Q: The target is a Methanobrevibacter dinitrogenase iron-molybdenum cofactor biosynthesis domain-containing protein: MRLAVASSDGKNVNLHFGKAKSIFIFDFDEEGNNKVFVEKRTVEFVLGQKHQWMKTLNTISDCDVVICVQAGFKSKFGIEESGLKLVEDEGPIDEVINRYIEHYKFMRNPL

The starting antibody Fv is: VH: QVQLVQSGAEVKKPGSSVKVSCKASGGTFSSNIMHWVRQAPGQGLEWIGRIILLLGTANYNQKFKGRATITADKSTSTAYMELSSLRSEDTAVYYCARRSSPFSRLFAYWGQGTLVTVSS VL: QIQLTQSPSSLSASVGDRVTITCSASSSVFTLYWYQQKPGKAPKAWIYYTSKLASGVPSRFSGSGSGTDYTLTISSLQPEDFATYYCQQDFRLPYTFGGGTKVEIK

This is the structural model for those sequences.
């Protein structure tokens, strides 16, 4: 499972999806028990180009989950149609990731 | 069943271009991303790039950037891979592939392959 | 890019033998994938997340490893297992594959 986290500082989830210039990538095993940091990615925005969120999405199309403060309506649609799970949350990356991983673990054992 | 059906084999001259098609049909797809992989005769597999079918945006292995062009037609669920300035070392079987699930990250669906032969 | 080196490049074995194939990465990867390919056919998904069997893969197959060193093992080789096996990493772009290990019958 690969998580993309929209963060300006590598410490907090603090960026809007369509404005995220930096994305931090984390891998988890299928069970959600083991984590590794993969890399920081830079999203290059070109002056005069539209649809900034498409560049962000293209940068993370190998990921399974994206965590950002917020995503606009069009970007939510594009994220879901690309097969990614959108998570809107904020705060310290470790706390945000832990909240999602606990939710993911519960989803694997539905009642 | 999910099926990926590719265009037929081609024989090309050095310096020309080839465009291979891959149409997705049947089943439920878990991803709107199409990958392209090639295999030279008697050799291993080499990832060329991928496209997000819905958005038409593509990423490439740096080795093929400038020669490979991956496009899509959303209305027909068809991806295309065009390789320009062909050389004899581009002789290979070209495959399209898709993942079964984002969480497995496994290429579970493969086209039948398209043999491209580059010879003078 | 991350290079994957498979060993051996080919092997001959008898039905019932235990077979082990190795895949070595040029730098640490988190997990590894395996594909089976028979002549004239597309690759088939075989093992994902290092040790998880794809749908329909017999339980005589197993995968293990961590960091740079990974293995695929066939506990008791069967006639239908004669194929080429490729490892693959998706930890860093570009995705890369091993050179393959051809398994032949004695």
């Amino acid at each position: 499972m690969r998580l993309a986290v929209a963060s300006s500082d590598g410490k907090n989830v603090n960026l809007h999806f369509g404005k995220a210039k930096s994305i931090f990538i984390f891998d988890f095993d299928e069970e959600g028990n083991n984590k590794v940091f993969v890399e920081k990615r830079t999203v290059e925005f070109v002056l005069g180009q539209k649809h900034q969120w498409m560049k962000t999405l293209n940068t993370i199309s190998d990921c399974d989950v994206v965590i950002c403060v917020q995503a606009g309506f069009k970007s939510k649609f594009g994220i879901e149609e690309s097969g990614l799970k959108l998570v809107e949350d904020e705060g310290p990356i470790d706390e945000v990731i832990n909240r999602y991983i606990e939710h993911y673990k519960f989803m694997r054992n539905p009642l | 069943q999910v099926q990926l059906v590719q265009s037929g084999a081609e024989v090309k001259k050095p310096g020309s271009s080839v465009k291979v098609s891959c149409k997705a049909s049947g089943g439920t797809f878990s991803s709107n991303i199409m990958h392209w992989v090639r295999q030279a005769p008697g050799q291993g597999l080499e990832w060329i790039g991928r496209i997000i079918l819905l958005l038409g945006t593509a990423n490439y292995n740096q080795k093929f950037k400038g020669r490979a062009t991956i496009t899509a037609d959303k209305s027909t669920s068809t991806a295309y891979m065009e390789l320009s300035s062909l050389r004899s070392e581009d002789t290979a079987v070209y495959y399209c592939a898709r993942r079964s699930s984002p969480f497995s990250r496994l290429f579970a669906y493969w086209g039948q392959g398209t043999l491209v032969t580059v010879s003078s | 890019q991350i290079q994957l080196t498979q060993s051996p490049s080919s092997l001959s074995a008898s039905v019932g033998d235990r077979v082990t194939i190795t895949c070595s990465a040029s730098s640490s990867v988190f997990t590894l994938y395996w594909y089976q390919q028979k002549p004239g056919k597309a690759p088939k998904a075989w093992i994902y997340y290092t040790s998880k069997l794809a749908s329909g893969v017999p339980s005589r197959f197993s995968g293990s490893g961590s960091g740079t060193d990974y293995t695929l093992t066939i506990s008791s080789l069967q006639p239908e297992d004669f194929a080429t096996y490729y490892c693959q990493q998706d930890f860093r772009l570009p995705y890369t594959f091993g050179g393959g290990t051809k398994v032949e019958i004695k």

A: All structures and binding outcomes here are computed predictions, not measurements.

Q: Numbering each chain sequentially, with target residues unprefixed, the binder's H:I52 touches N58 and S61, and H:T57 hydrogen-bonds to N58. How does H:I52R/H:T57Y change affinity?

A: It probably lowers it sharply, so the start remains the running best. No reliable pose emerges. The larger side chains may crowd this patch, but neither can be blamed alone.

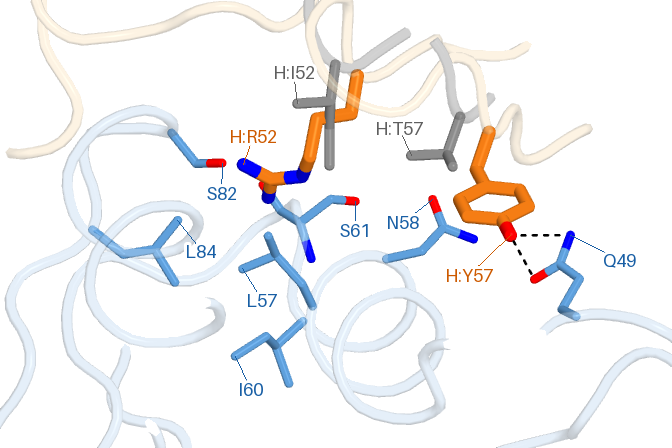
H:I52R/H:T57Y near N58 and S61, with old side chains gray, new ones orange and target residues blue. These views use one predicted model apiece and draw its polar contacts as dashes; some don't hold up in repeat predictions, and the text doesn't count them.

Q: H:N32 hydrogen-bonds to E81, H:L54 rests against it, and H:L55 touches W53, M54 and L57. Will the target be bound less tightly after H:N32K/H:L54N/H:L55F?

A: No, more tightly, by prediction, and this candidate becomes the running best. H:K32 forms a salt bridge with E81, H:N54 hydrogen-bonds to it, and H:F55 additionally reaches G78. Polar partners plausibly suit that carboxylate, though this candidate cannot separate the replacements.

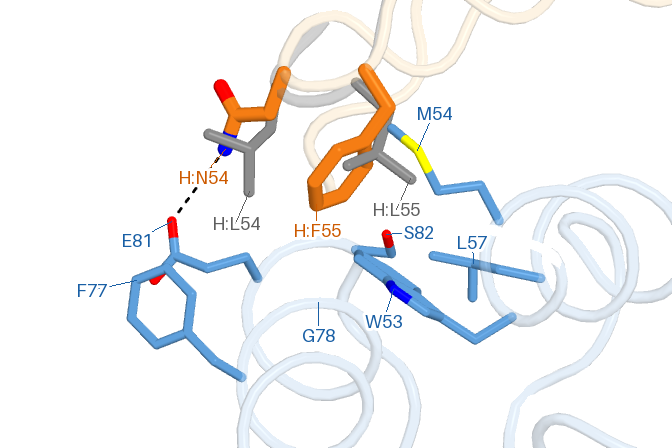
H:L54N/H:L55F beside W53, M54, G78 and E81.

Q: H:I52 now touches L57 and S61, while L:Y49 hydrogen-bonds to M1's backbone and touches E30. Should I expect H:I52S/L:Y49R to boost binding?

A: No, expect a steep decline. The complex is too uncertain for its contacts to explain why.

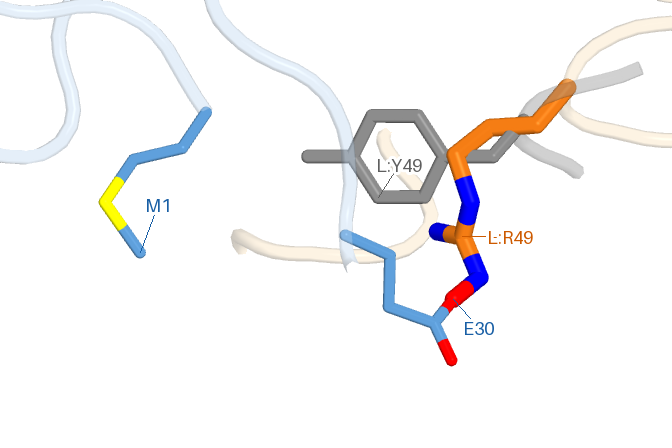
L:Y49R beside M1 and E30.

Q: H:R50 hydrogen-bonds to S61 and touches D62; H:T57 touches N58. True or false: H:R50M/H:T57I makes a weaker binder.

A: False, it is predicted to be stronger and becomes the running best. H:M50 lies against S61 and D62 without the hydrogen bond, H:I57 adds M54, and L:L93 reaches D62. Nonpolar packing may suit this stretch, though either replacement could be responsible.

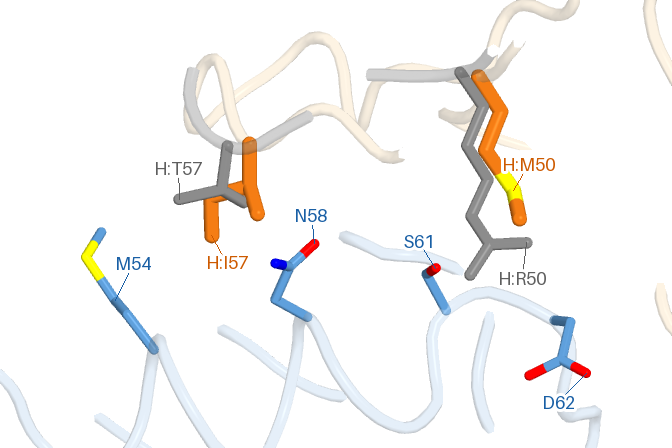
H:R50M/H:T57I with M54, N58, S61 and D62.

Q: Framework residue L:Y48 hydrogen-bonds to E30. Good or bad for binding: L:Y48L?

A: Bad, in the prediction. Leucine makes no lasting contact, and the bonds from L:Y49 to M1 and L:K52 to E31 disappear. The tyrosine may help position its neighbors.

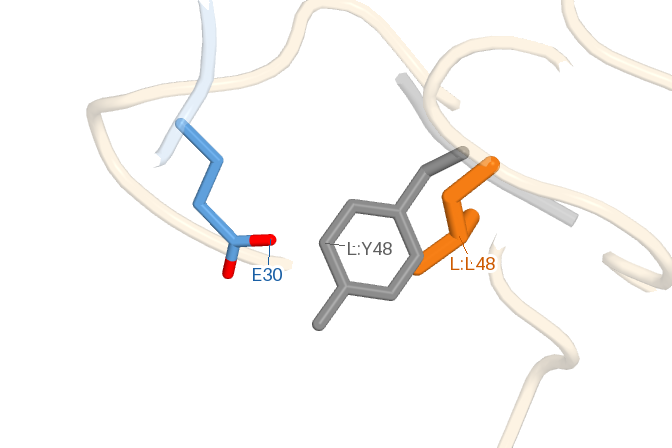
L:Y48L near E30.

Q: In CDR-L3, L:F91 touches V36 and V38, and its backbone hydrogen-bonds to R2. Does L:F91Y do anything to binding at all?

A: Yes, it weakens predicted binding. The V36 contact goes, as does L:D90's backbone bond to R2. The added hydroxyl may displace the ring from the nonpolar valine pair.

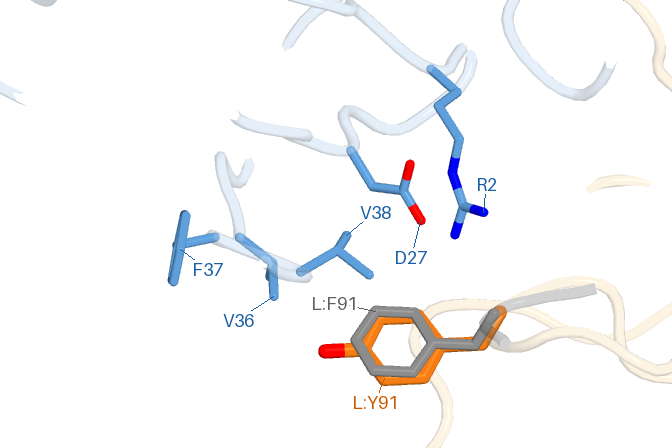
L:F91Y with R2, V36 and V38.

Q: In CDR-H2, H:F55 touches W53, M54, G78 and E81. How does the reversion H:F55L change affinity?

A: The prediction is that it rises, making this the running best. Leucine keeps only G78 and E81, while H:N54 settles against E81. A smaller side chain may let the loop sit better, suggesting that the earlier triple replacement gained despite its phenylalanine.

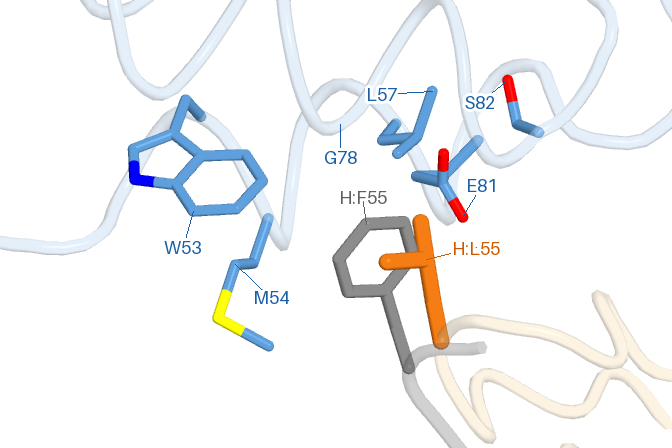
H:F55L among W53, M54, G78 and E81.

Q: In CDR-L2, L:Y49 bonds to M1's backbone and lies against D29 and E30. Will the target be bound less tightly after L:Y49H?

A: Yes, less tightly, as modelled. Histidine only grazes E30 and is probably too short to reproduce the tyrosine's hydrogen bond.

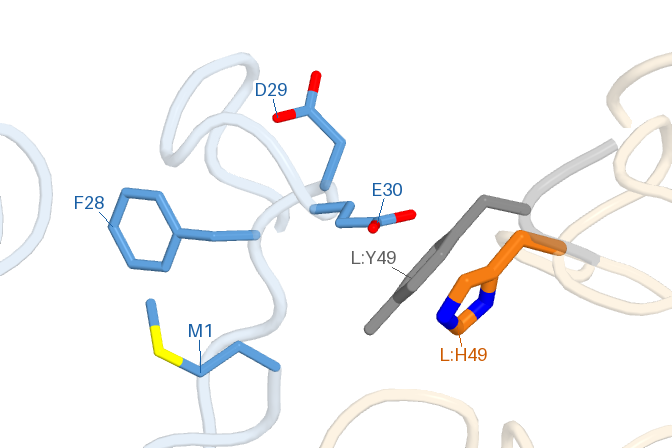
L:Y49H near M1, D29 and E30.

Q: In CDR-L1, L:F30 covers D27, F28, D29, N34 and V36. Should I expect L:F30I to boost binding?

A: No, expect a decline. Isoleucine retains just D27 and V36. Its branched shape apparently cannot span the surface that a flat ring covers.

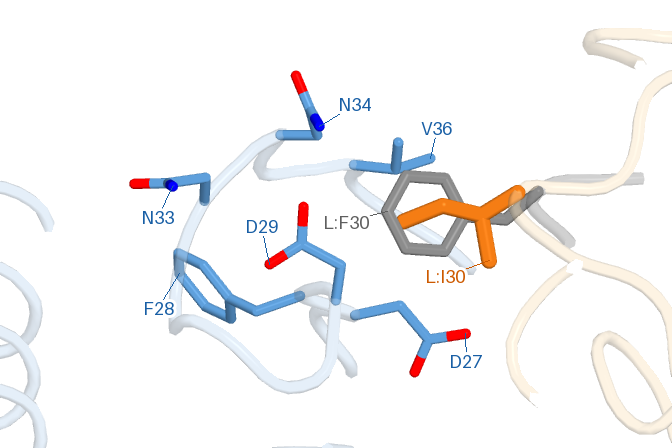
L:F30I with D27, F28, D29, N34 and V36.

Q: L:F91 still rests on V36 and V38. True or false: L:F91L makes a weaker binder.

A: True, it is predicted to be much weaker. Leucine keeps V38 and the backbone bond to R2 but loses V36. Hydrophobicity alone seems insufficient without the ring's reach, though that hardly explains so large a drop.

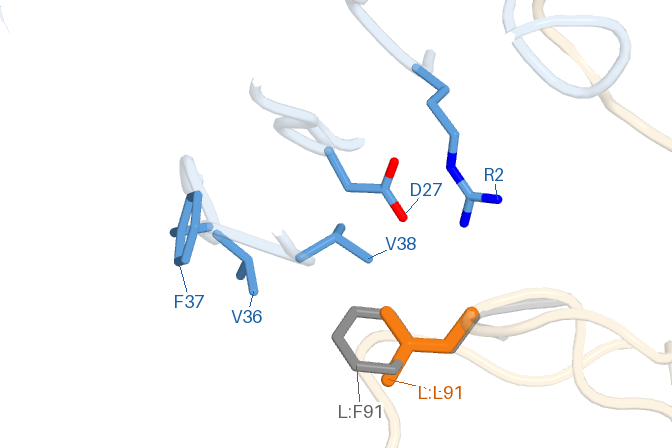
L:F91L beside R2, V36 and V38.

Q: H:N54 touches E81 and hydrogen-bonds to it. Good or bad for binding: H:N54L?

A: Bad, by prediction. Leucine still touches E81, but its side chain cannot donate a hydrogen bond. This isolated reversion supports a real contribution from the asparagine's amide.

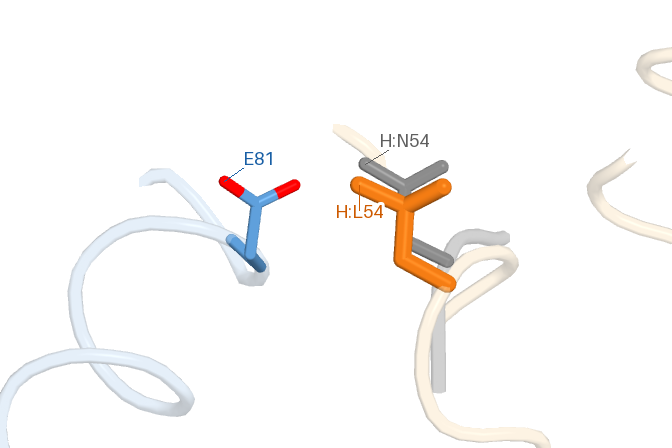
H:N54L beside E81.

Q: L:F30 still spans D27 to D29, N34 and V36. Does L:F30L do anything to binding?

A: Yes, it weakens computed binding. Leucine holds F28, unlike isoleucine, but also loses D29 and N34. Both results suggest that this patch needs a broad ring.

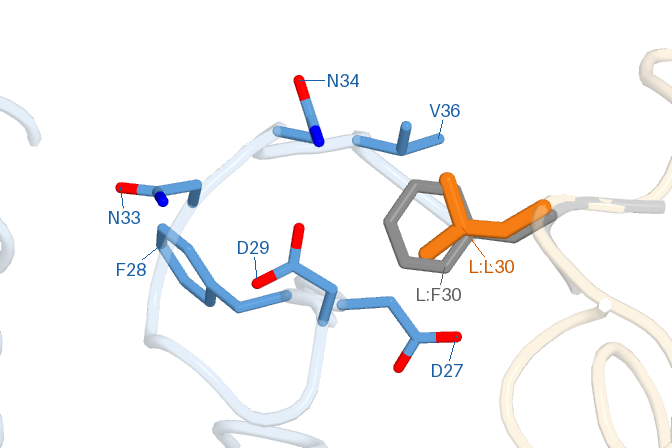
L:F30L among D27, F28, D29, N34 and V36.

Q: In the running best, L:Y48 only brushes E30. How does L:Y48V change affinity?

A: It is expected to lower it. Valine has no steady target contact, and H:M50, H:I52 and H:N59 lose contacts too. The tyrosine's bulk may support the overall fit indirectly.

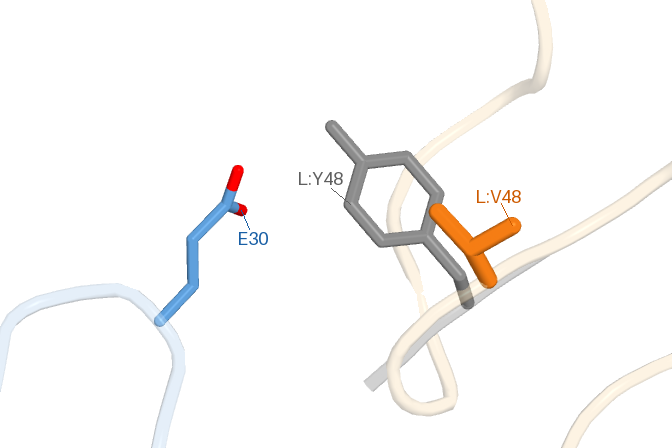
L:Y48V near E30.

Q: In CDR-H3, H:R99 scarcely reaches D62. Will the target be bound less tightly after H:R99W?

A: Yes, less tightly, as modelled. Tryptophan presses against D62, but H:M50 loses that residue and H:R105 loses its bond to D62's backbone, while gaining a salt bridge with D27. Crowding, or removing positive charge near an acid, may outweigh the gains.

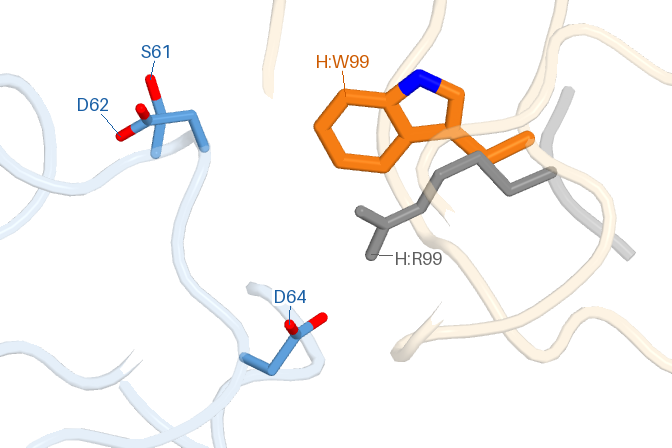
H:R99W with S61, D62 and D64.

Q: H:K32 now touches E81 and S82, L:F30 covers the patch around F28, and L:K52 forms salt bridges with E30 and E31. Should I expect H:K32N/L:F30Y/L:K52N to boost binding?

A: No, expect a large decline. H:N32 bonds to E81's backbone, L:Y30 keeps only V36, and L:N52 merely skims E30. Lost charge pairing and ring packing could both matter, but their shares are unknown.

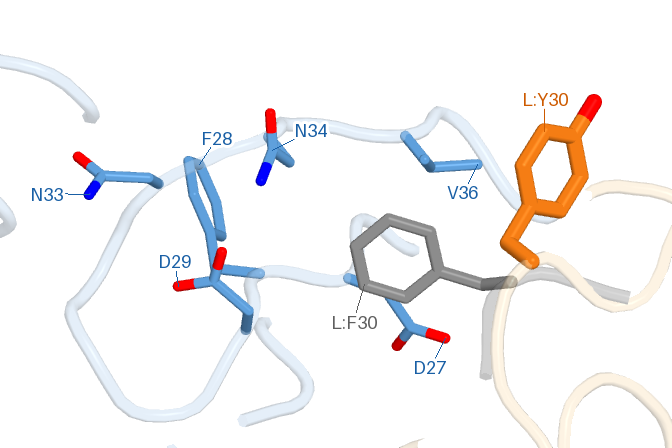
L:F30Y near D27, F28, D29 and V36.

Q: In CDR-L3, L:L93 rests against D62. True or false: L:L93R makes a weaker binder.

A: True, in the prediction. Arginine gains a salt bridge with D62 and a hydrogen bond to S61, but approaches the target's R41. Repulsion there, and the cost of stripping water from a charge, may exceed the benefit.

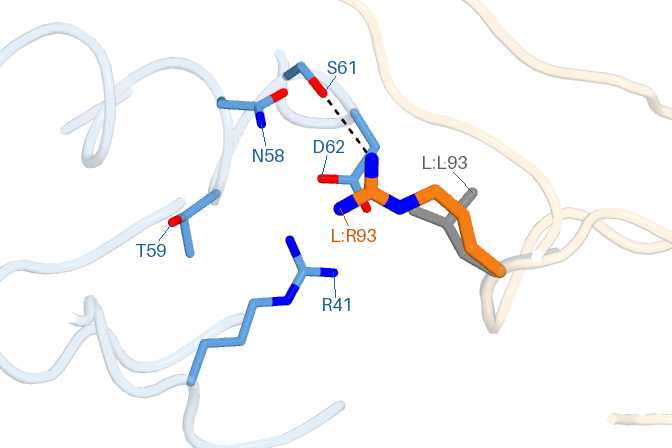
L:L93R with R41, S61 and D62.

Q: With H:L55 restored, L:Y48 has only its glancing contact with E30. Good or bad in this background: L:Y48L?

A: Bad again, by prediction. Leucine makes no lasting contact, and the same heavy-chain contacts vanish as with valine. That again suggests a supporting role for the tyrosine.

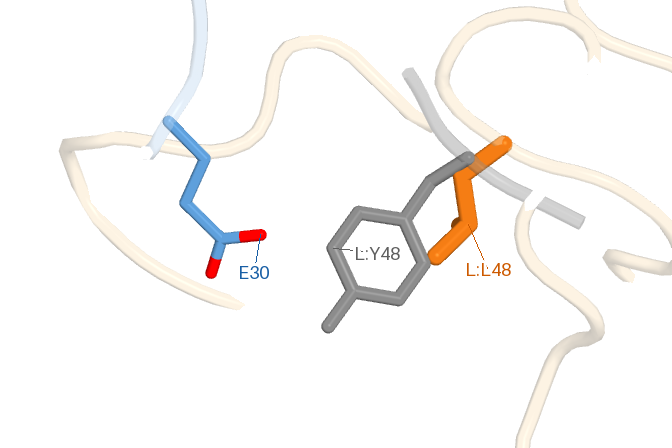
L:Y48L beside E30.

Q: H:I52 touches S61 and S82, H:L55 touches G78 and E81, and L:F91 touches V36 and V38. Does H:I52H/H:L55N/L:F91V do anything to binding?

A: Yes, it greatly weakens predicted binding. Disturbing three hydrophobic side chains may cost too much packing, but there is no trustworthy pose to show it.

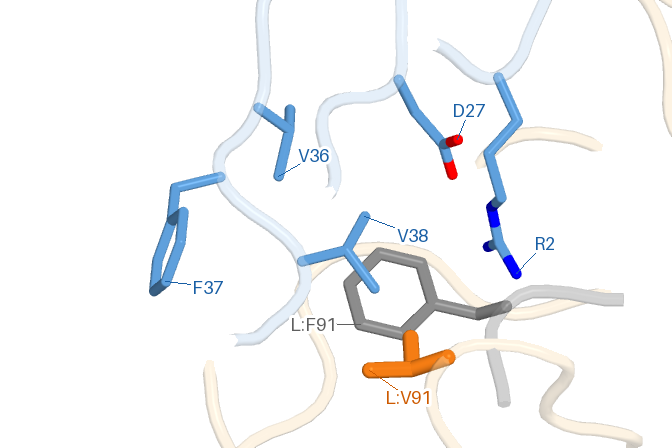
L:F91V with R2, V36 and V38.

Q: Which candidate is best overall?

A: The one carrying H:N32K/H:R50M/H:L54N/H:T57I, which has a confidently modelled interface and is predicted to bind far better than the start: VH: QVQLVQSGAEVKKPGSSVKVSCKASGGTFSSKIMHWVRQAPGQGLEWIGMIILNLGIANYNQKFKGRATITADKSTSTAYMELSSLRSEDTAVYYCARRSSPFSRLFAYWGQGTLVTVSS VL: QIQLTQSPSSLSASVGDRVTITCSASSSVFTLYWYQQKPGKAPKAWIYYTSKLASGVPSRFSGSGSGTDYTLTISSLQPEDFATYYCQQDFRLPYTFGGGTKVEIK

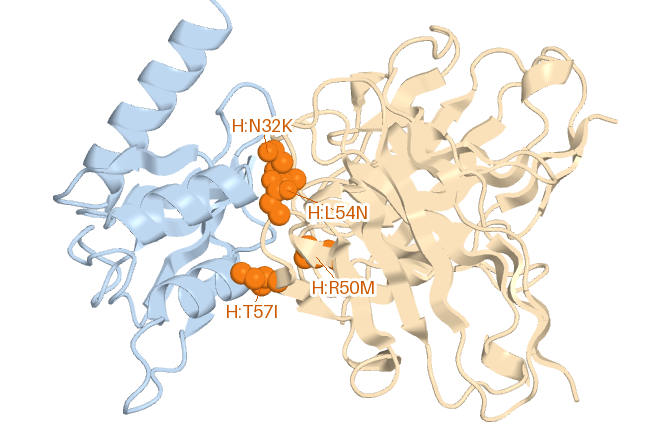
The final complex, with the target pale blue, the binder pale orange and side chains that differ from the start as orange spheres.

Q: What does this target want from a binder?

A: On the heavy chain, the predictions favor a hydrogen-bond donor for E81 at H:54, leucine over phenylalanine at H:55, and the nonpolar pair H:M50 and H:I57 along N58 to D62. H:K32 and H:I52 belong to the favored combination, though neither is tested alone. H:F103 against M1 and Y104, and the salt bridges from H:R105 to D64 and L:R92 to E39, persist untested.

On the light chain, they favor phenylalanines at L:30 and L:91 around V36, tyrosines at L:48 and L:49 near E30, leucine at L:93 and, less certainly, lysine at L:52 facing E30 and E31. They disfavor shrinking those aromatic side chains, adding a hydroxyl at L:91, putting tryptophan at H:99, or bringing positive charge close to R41, even for a new salt bridge.